Reading mutations in an Fv against a bacterial 1,4-alpha-glucan branching enzyme

The starting design is an antibody Fv that sits across several strands and loops of a bacterial 1,4-alpha-glucan branching enzyme, possibly represented here by a single domain. All structures and binding effects below are computed, and none comes from an experiment.

Target: MTSLSKKTKDHEEIKNWAEQRDGKPAQVANTSAKKETGILRIDFPPYDPEKLEEISWDDFFKKFDAENLVFLYQDETSEGGTSYFNKFIYEEDDE

Starting design: VH: QVQLVQSGAEVKKPGASVKVSCKAFGYTFTDHAIHWVRQAPGQGLEWVGWIDPKDGKTNYAQKFQGRVTMTRDTSISTAYMELSRLRSDDTAVYYCARFDRASASLDIWGQGTMVTVSS VL: DIQMTQSPSSVSASVGDRVTIACRASESGIFFLNWYQQRPGKAPQLLIYAADELQSGVPSRFSGSGSGTDFTLTINSLQPEDFATYYCQQSLKLPFTFGGGTKLEIK

A model of the two together, with the target as the first chain:
């Protein structure tokens, strides 16, 4: 079975995919500025607050939309297990 | 500190079997598949197969089907690869590596186990 | 099986040079492409995953690019510790397959 990636800008789709995997919206530590969210990630257990800082979904999606990002993700690995693979792509690079 | 530690070098005669161990440290062993990759002297990397430590499910490269068996003992966080009916072209360094589902990559590698098959 | 073709098979370069290594997949992998560094006598180490994501602890002089079938590893300003063999690997489908390797030698 070929494992295929999916792309979306839909906030609810991203949130549901992440939360089904115990994922939390996060930013890379030390990349935020005052009043501005840093580099976005989804943080999965085991969580490491020294590397990834949890943020709200509101702040996450505000940054996501502002950067014109697309969420690339996978539901299942080639082995048929749950995939955690995800990547943020700039929409202008999505061609 | 996350690491994989493998058993020591082995010298075997053709027709024998070898069993290499791979012990995991610093992470939850059952959360990550263990892949096995070998490298003949002076050659590139060749995928042998993988095991899911959670349920023992395996997948082997066609070339090794029928000669390789991968197992694990979750009580000691250890994966094993056994290769039977050895021949001289099985001489290689055998690596175990952890699969990370978020990066879809082999992010942590064992130090390798040299298996030499000679008469 | 997905065939991975790496070029060149070897390259001779000097400290400070910029080196580019190519990898081509026989099927589209989109972003399921990883790069590993193997120093002589050592196990491989992950450098880049998902085509262009730098693994933690890897120097910023390493970068990856590409998607689909054509991928590139670039090393800017070579250092003595970079003389090693580099492998690409697809993780889209089992069996996982590696390129034939590119040996980077000091000139």
């Amino acid at each position: 079975m070929t494992s295929l990636s999916k792309k979306t800008k839909d906030h609810e789709e991203i949130k549901n995919w992440a939360e089904q995997r115990d994922g939390k919206p996060a930013q890379v530590a030390n990349t935020s500025a005052k009043k501005e969210t840093g580099i976005l990630r989804i943080d999965f257990p085991p969580y490491d607050p020294e590397k990834l800082e949890e943020i709200s979904w509101d702040d996450f999606f505000k940054k996501f939309d502002a950067e014109n990002l697309v969420f690339l993700y996978q539901d299942e690995t080639s082995e048929g297990g749950t995939s955690y693979f995800n990547k943020f792509i700039y929409e202008e690079d999505d061609e | 500190q996350v690491q994989l530690v493998q058993s020591g070098a082995e010298v075997k005669k053709p027709g024998a079997s070898v069993k290499v161990s791979c012990k995991a440290f610093g992470y939850t062993f059952t959360d990550h598949a263990i892949h096995w990759v070998r490298q003949a002297p002076g050659q590139g990397l060749e995928w042998v197969g993988w095991i899911d430590p959670k349920d023992g499910k395996t997948n082997y490269a066609q070339k090794f089907q029928g000669r390789v068996t991968m197992t694990r003992d979750t009580s000691i966080s250890t994966a094993y690869m056994e290769l039977s009916r050895l021949r001289s072209d099985d001489t290689a360094v055998y690596y175990c590596a952890r699969f990370d589902r978020a990066s879809a990559s082999l992010d942590i590698w064992g130090q390798g186990t040299m298996v030499t098959v000679s008469s | 099986d997905i065939q991975m073709t790496q070029s060149p098979s070897s390259v001779s370069a000097s400290v400070g040079d910029r080196v580019t290594i190519a990898c081509r997949a026989s099927e589209s992998g989109i972003f399921f492409l990883n790069w590993y560094q193997q120093r002589p006598g050592k196990a491989p180490q992950l450098l880049i995953y998902a085509a262009d994501e730098l693994q933690s602890g890897v120097p910023s002089r390493f970068s990856g690019s590409g998607s689909g079938t054509d991928f590139t590893l670039t090393i800017n300003s070579l250092q003595p510790e970079d003389f090693a063999t580099y492998y690409c690997q697809q993780s889209l489908k089992l069996p996982f397959t590696f390129g034939g390797g590119t040996k980077l030698e000091i000139k």

HC and LC mark the binder's heavy and light chains, and numbering is sequential along each chain. Target F85 lies against HC A104, LC F32 and LC A50, while HC R101 and HC A102 cover target Y84. LC F31 rests on target L72, K87 and I89, and both LC D52 and LC E53 form salt bridges with that lysine. HC W50 and LC L94 meet a target loop at E79. Each step is compared with the working design, meaning the best variant so far.

Step 1, LC F31→Y in CDR-L1, gives a predicted gain. Tyrosine lies against target L72, K87 and I89 just as phenylalanine does. Its ring can still cover these aliphatic side chains, but the added hydroxyl has no identified partner, so the local contacts don't explain the gain. The heavy chain also shifts: HC D31 reaches target P46, HC A102 trades target Y84 for F44, HC W50 leaves target E79, and HC R101 loses its backbone hydrogen bond with target F85. The mutation is carried forward.

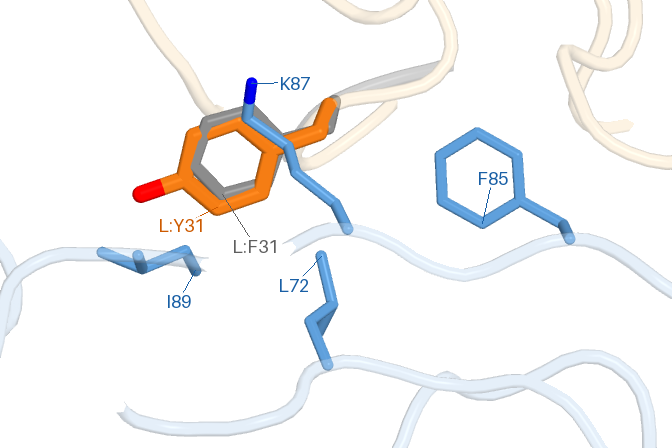
LC F31→Y, with the old side chain in gray, the new one in orange, and target L72, F85, K87 and I89 in blue. Only one of the repeated predictions is pictured each time, with dashes for its possible hydrogen bonds; the text follows the consensus of the predictions, so the two can differ.

Step 2 is HC R101→A in CDR-H3, and the modelled interaction gets weaker. In the working design, arginine lies against target Y84 and hydrogen bonds to the backbone of target P45. Alanine's methyl group presumably can't replace that long side chain, though the variant can't be placed reliably enough to check. Arginine stays.

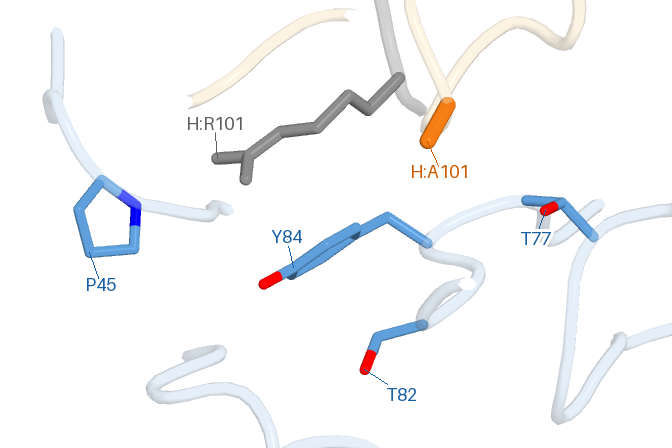
HC R101→A beside target P45, T77, T82 and Y84.

In step 3, LC E53→Q in CDR-L2 brings a predicted loss. Glutamine is about the size of glutamate but lacks the charge for a salt bridge with target K87. That suggests the charge matters, although the variant's position on the target is uncertain. Glutamate is retained.

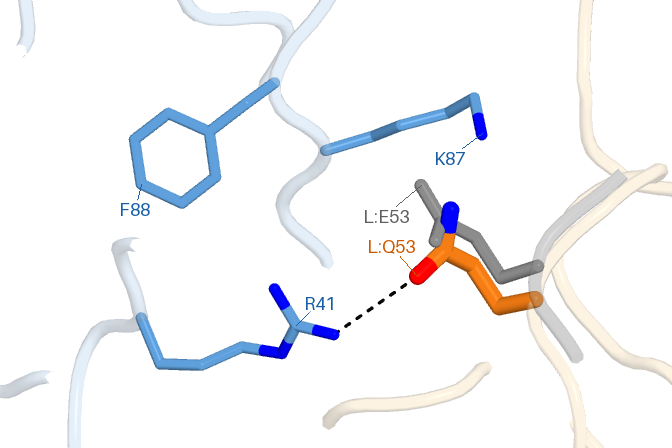
LC E53→Q with target R41, K87 and F88.

With LC A50→M in step 4, the modelled interaction weakens. This CDR-L2 alanine sits against target F85, and its backbone hydrogen bonds to target K87. Methionine may be too long for such a close approach, but there is no dependable model of its contacts. The mutation is dropped.

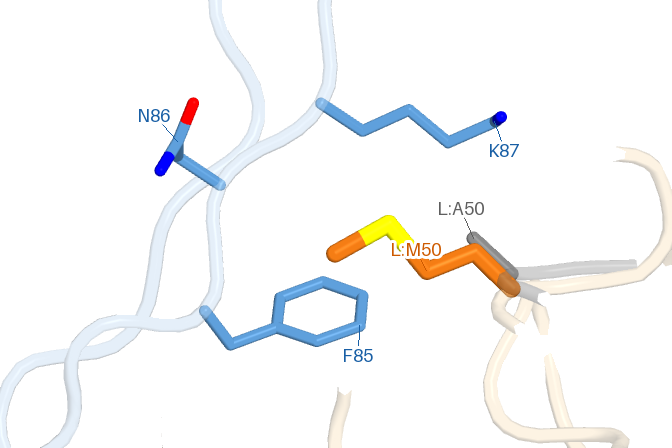
LC A50→M near target F85, N86 and K87.

Step 5 tries HC R101→S, for a predicted loss. Serine is polar, but probably too short to reproduce arginine's contact with target Y84 or its bond to the target P45 backbone. The variant again has no trustworthy placement, and arginine remains.

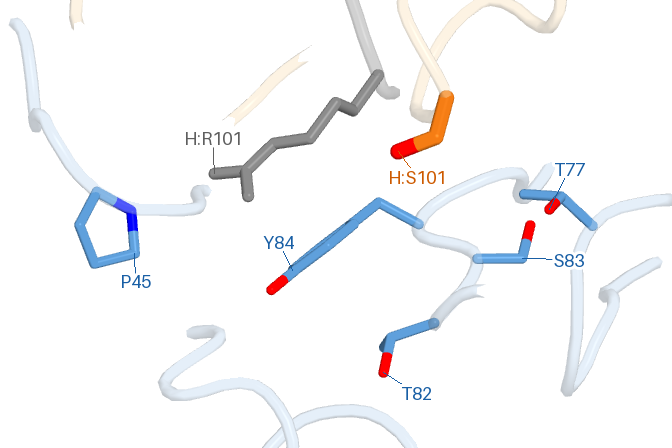
HC R101→S with target P45, T77, T82, S83 and Y84.

Step 6, LC L94→Y in CDR-L3, produces a large predicted loss. Leucine rests against target E79, and a longer, rigid ring may crowd that loop. This is only an inference, since the variant's binding geometry is unresolved. The working design keeps leucine.

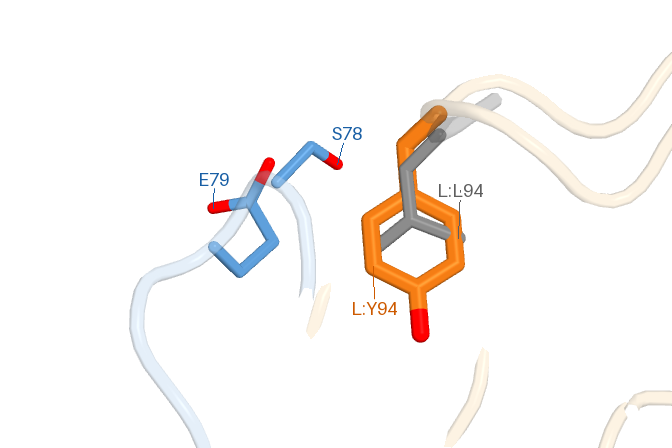
LC L94→Y, laid onto the earlier design's pose, beside target S78 and E79.

Step 7 is LC I30→D in CDR-L1, and the modelled interaction gets stronger. Isoleucine only grazes target S5, whereas aspartate hydrogen bonds to it and forms a salt bridge with target K7. A carboxylate seems better suited to this polar, positively charged patch than a mostly unused hydrophobic group. HC D31 loses its contact with target P46 along the way. LC D30 joins LC Y31 in the working design.

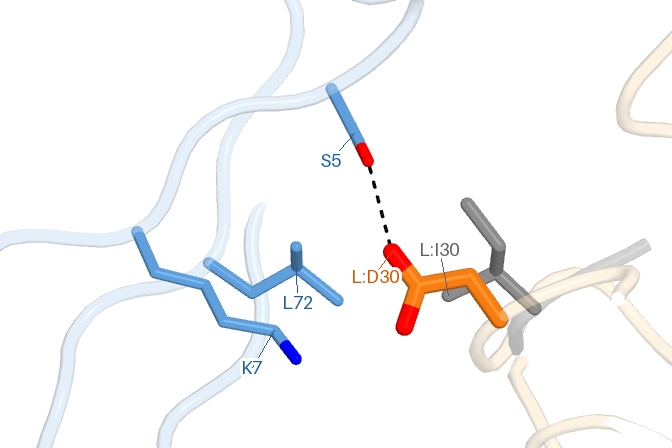
LC I30→D with target S5, K7 and L72.

For step 8, LC L92→F in CDR-L3, the result is a predicted loss. Leucine's contact with target L4 disappears, and the new residue makes a backbone hydrogen bond to target S3 instead. That bond apparently doesn't repay the lost hydrophobic fit, and the ring finds no packing partner. Leucine stays.

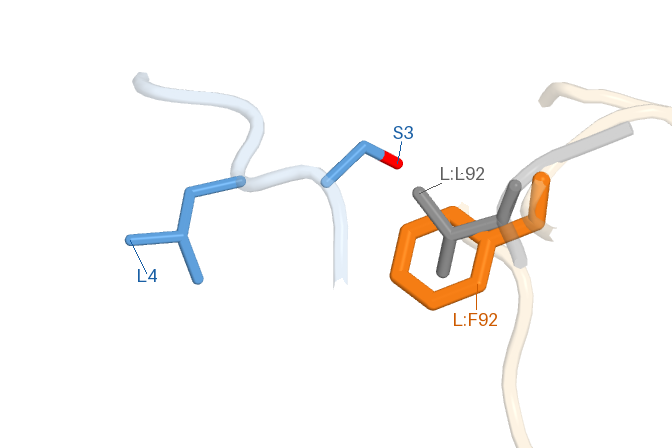
LC L92→F next to target S3 and L4.

Step 9, HC K57→R in CDR-H2, leaves the modelled interaction essentially unchanged. Lysine only brushes target E79, while arginine hydrogen bonds to its backbone. Meanwhile LC L94 loses contact with the same target residue, so the effects may cancel. The mutation isn't kept.

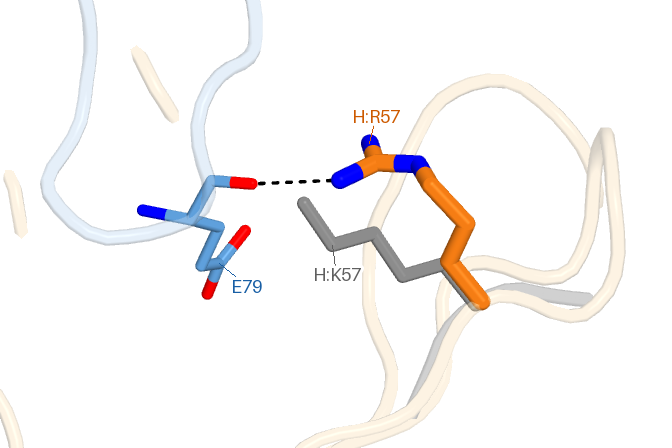
HC K57→R beside target E79.

Step 10 makes HC A104→G in CDR-H3 and gives a predicted loss. Alanine presses against target F85, which glycine hardly reaches. Removing the methyl group probably costs hydrophobic contact, and may also loosen the loop. Alanine is retained.

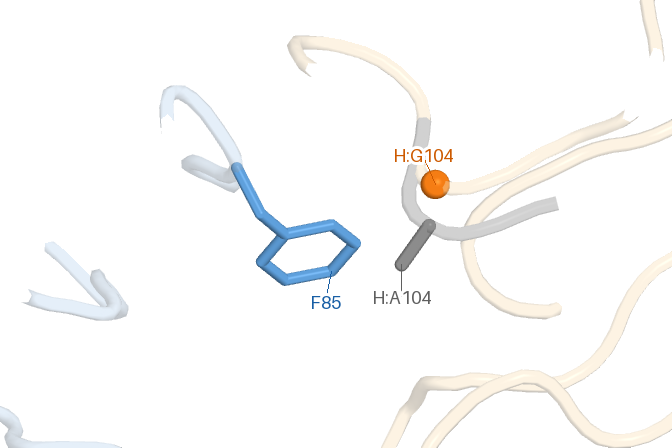
HC A104→G beside target F85.

Step 11 repeats HC R101→A, now with LC D30 present, and the modelled interaction again gets weaker. In this working design, arginine lies along target T77 and Y84, and its backbone pairs with those of target Y84 and F85. Alanine keeps the backbone hydrogen bonds but loses the packing, which points to a contribution from the side chain itself. Arginine stays.

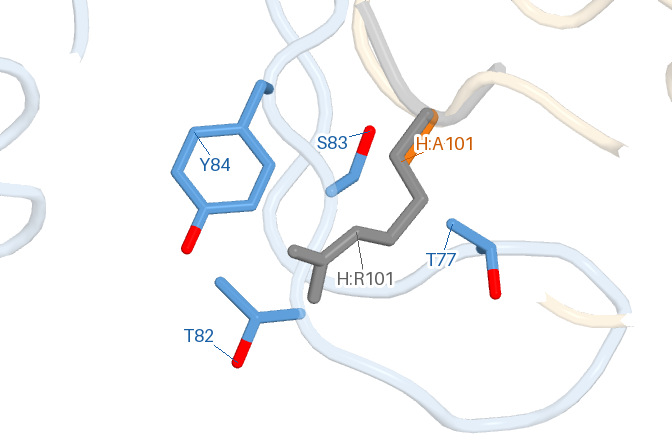
HC R101→A with target T77, T82, S83 and Y84.

Step 12 combines HC S103→T + LC F32→L, with a predicted loss. At the CDR-H3 position, serine and threonine both merely skim target F85. In CDR-L1, phenylalanine spans target S5, Q74 and F85, whereas leucine reaches only the last of these. The reduced coverage is a plausible cause, but the two mutations aren't tested separately. Neither is kept.

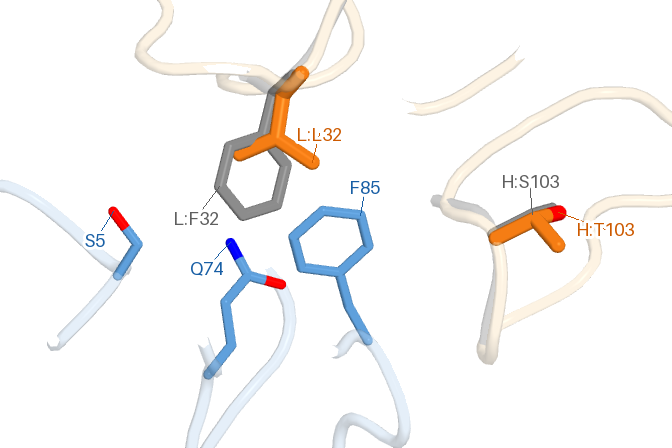
HC S103→T + LC F32→L with target S5, Q74 and F85.

In step 13, HC A33→G + HC W50→M yields a predicted gain. The CDR-H1 residue stays at the fringe of target E79, and in CDR-H2 methionine takes over tryptophan's contact with that glutamate. LC F96 gains contact with target S78, while LC L94 leaves target E79. Smaller, more flexible residues may let the target loop settle differently, but neither mutation can be credited alone. Both enter the working design.

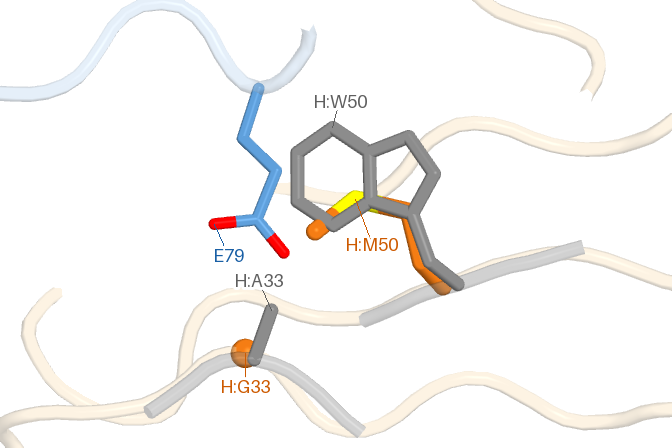
HC A33→G + HC W50→M around target E79.

Step 14 is HC R101→Y, and the modelled interaction becomes much weaker. Tyrosine keeps the contact with target T77 and the backbone bonds to target Y84 and F85, and adds a hydrogen bond to target E79. However, it no longer lies against target Y84, and LC F96 comes away from target S78. Arginine's flexible reach may suit this spot better than a ring, though the contacts don't fully explain the size of the loss. The mutation is discarded.

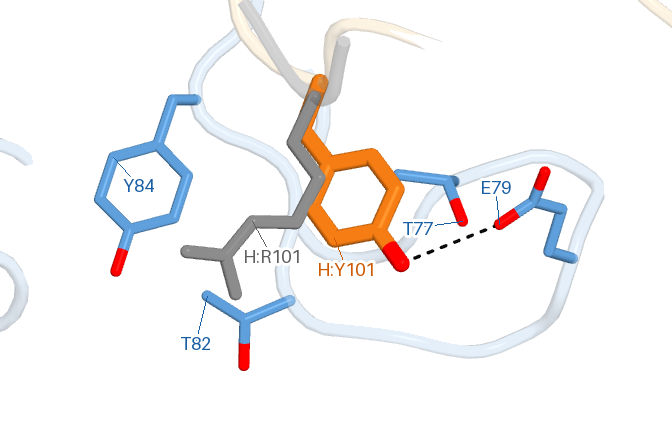
HC R101→Y among target T77, E79, T82 and Y84.

With LC L92→V in step 15, predicted binding is about level. Leucine covers target S3 and L4, while the shorter valine has only glancing contact with target T2, S3, L4 and S78. LC S91 gains a backbone hydrogen bond to target S78 as LC L94 and LC F96 lose their packing there. The rearrangement may compensate for the thinner contact. Leucine remains in place.

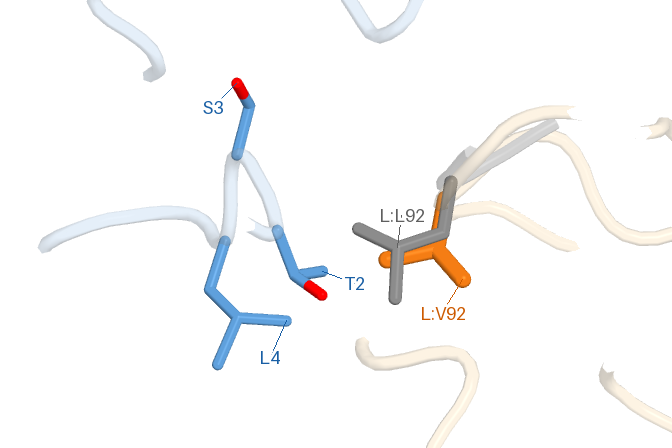
LC L92→V with target T2, S3 and L4.

Step 16, HC R101→G, comes out as a predicted loss. Glycine is only marginally in touch with target T77, S83 and F85. Arginine's packing and backbone hydrogen bonds are both gone, and HC A102 also leaves target Y84. Since alanine preserves those bonds in step 11, glycine's extra flexibility may be disturbing the loop. Arginine is kept.

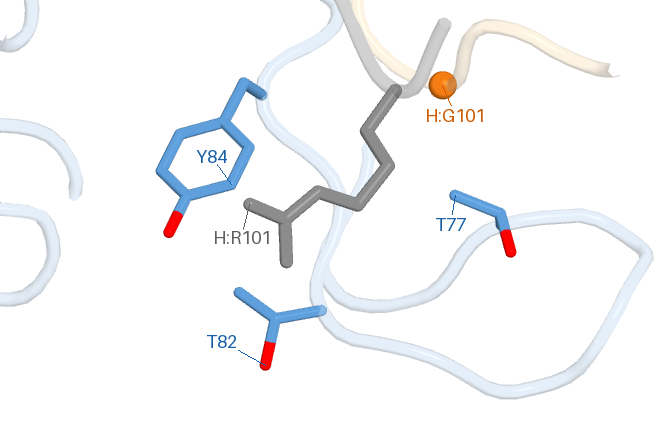
HC R101→G near target T77, T82 and Y84.

Step 17 pairs LC F32→S + LC E53→D, and the modelled interaction weakens. Serine hydrogen bonds to target Q74 but gives up the ring's coverage of target S5, Q74 and F85. Aspartate preserves the salt bridge with target K87. Lost aromatic packing would fit both this result and step 12, although neither isolates it. Both mutations are dropped.

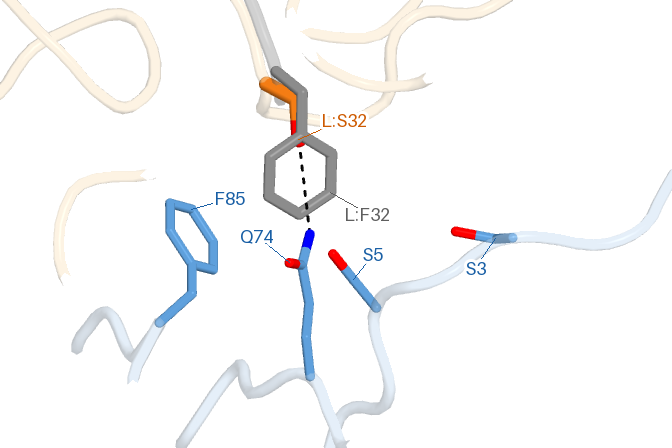
LC F32→S with target S3, S5, Q74 and F85.

The best design overall is the one from step 13, carrying LC I30→D + LC F31→Y + HC A33→G + HC W50→M. It shows a large predicted gain over the start, and its interface is modelled with confidence.

Final design: VH: QVQLVQSGAEVKKPGASVKVSCKAFGYTFTDHGIHWVRQAPGQGLEWVGMIDPKDGKTNYAQKFQGRVTMTRDTSISTAYMELSRLRSDDTAVYYCARFDRASASLDIWGQGTMVTVSS VL: DIQMTQSPSSVSASVGDRVTIACRASESGDYFLNWYQQRPGKAPQLLIYAADELQSGVPSRFSGSGSGTDFTLTINSLQPEDFATYYCQQSLKLPFTFGGGTKLEIK

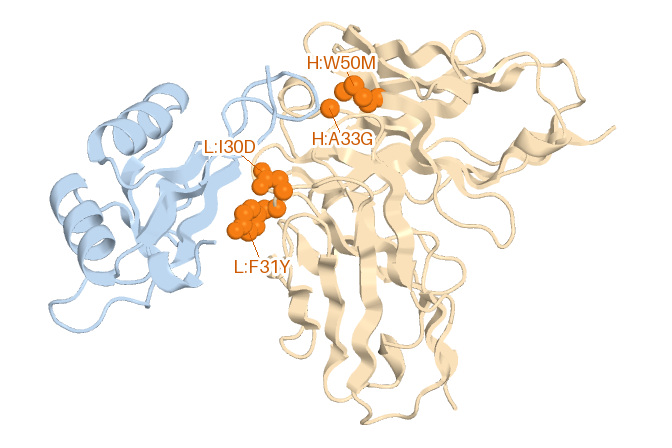
The whole final complex, with the target in pale blue, the binder in pale orange, and side chains that differ from the start as orange spheres.

The predictions favor a binder built around target Y84, F85 and K87. They prefer arginine at HC 101, lying along target T77 and Y84 while its backbone pairs with the target's, over alanine, serine, glycine and especially tyrosine. Around target F85 they favor alanine at LC 50 and HC 104, and probably an aromatic ring at LC 32. Target K87 is met by the acidic LC D52 and LC E53, and by LC Y31, which also covers target L72.

Toward the edges, the predictions favor aspartate at LC 30 for hydrogen bonding to target S5, although its salt bridge with target K7 is absent from the final model. LC 92 accepts leucine or valine. The target loop from T77 to E79 is held by HC F99, LC L94, LC F96 and a hydrogen bond from HC H35, with HC G33 and HC M50 favored as a pair. What to avoid, on these predictions, is extra bulk at LC 50, 92 or 94, neutralizing LC E53, and giving up well-fitted packing for a new hydrogen bond.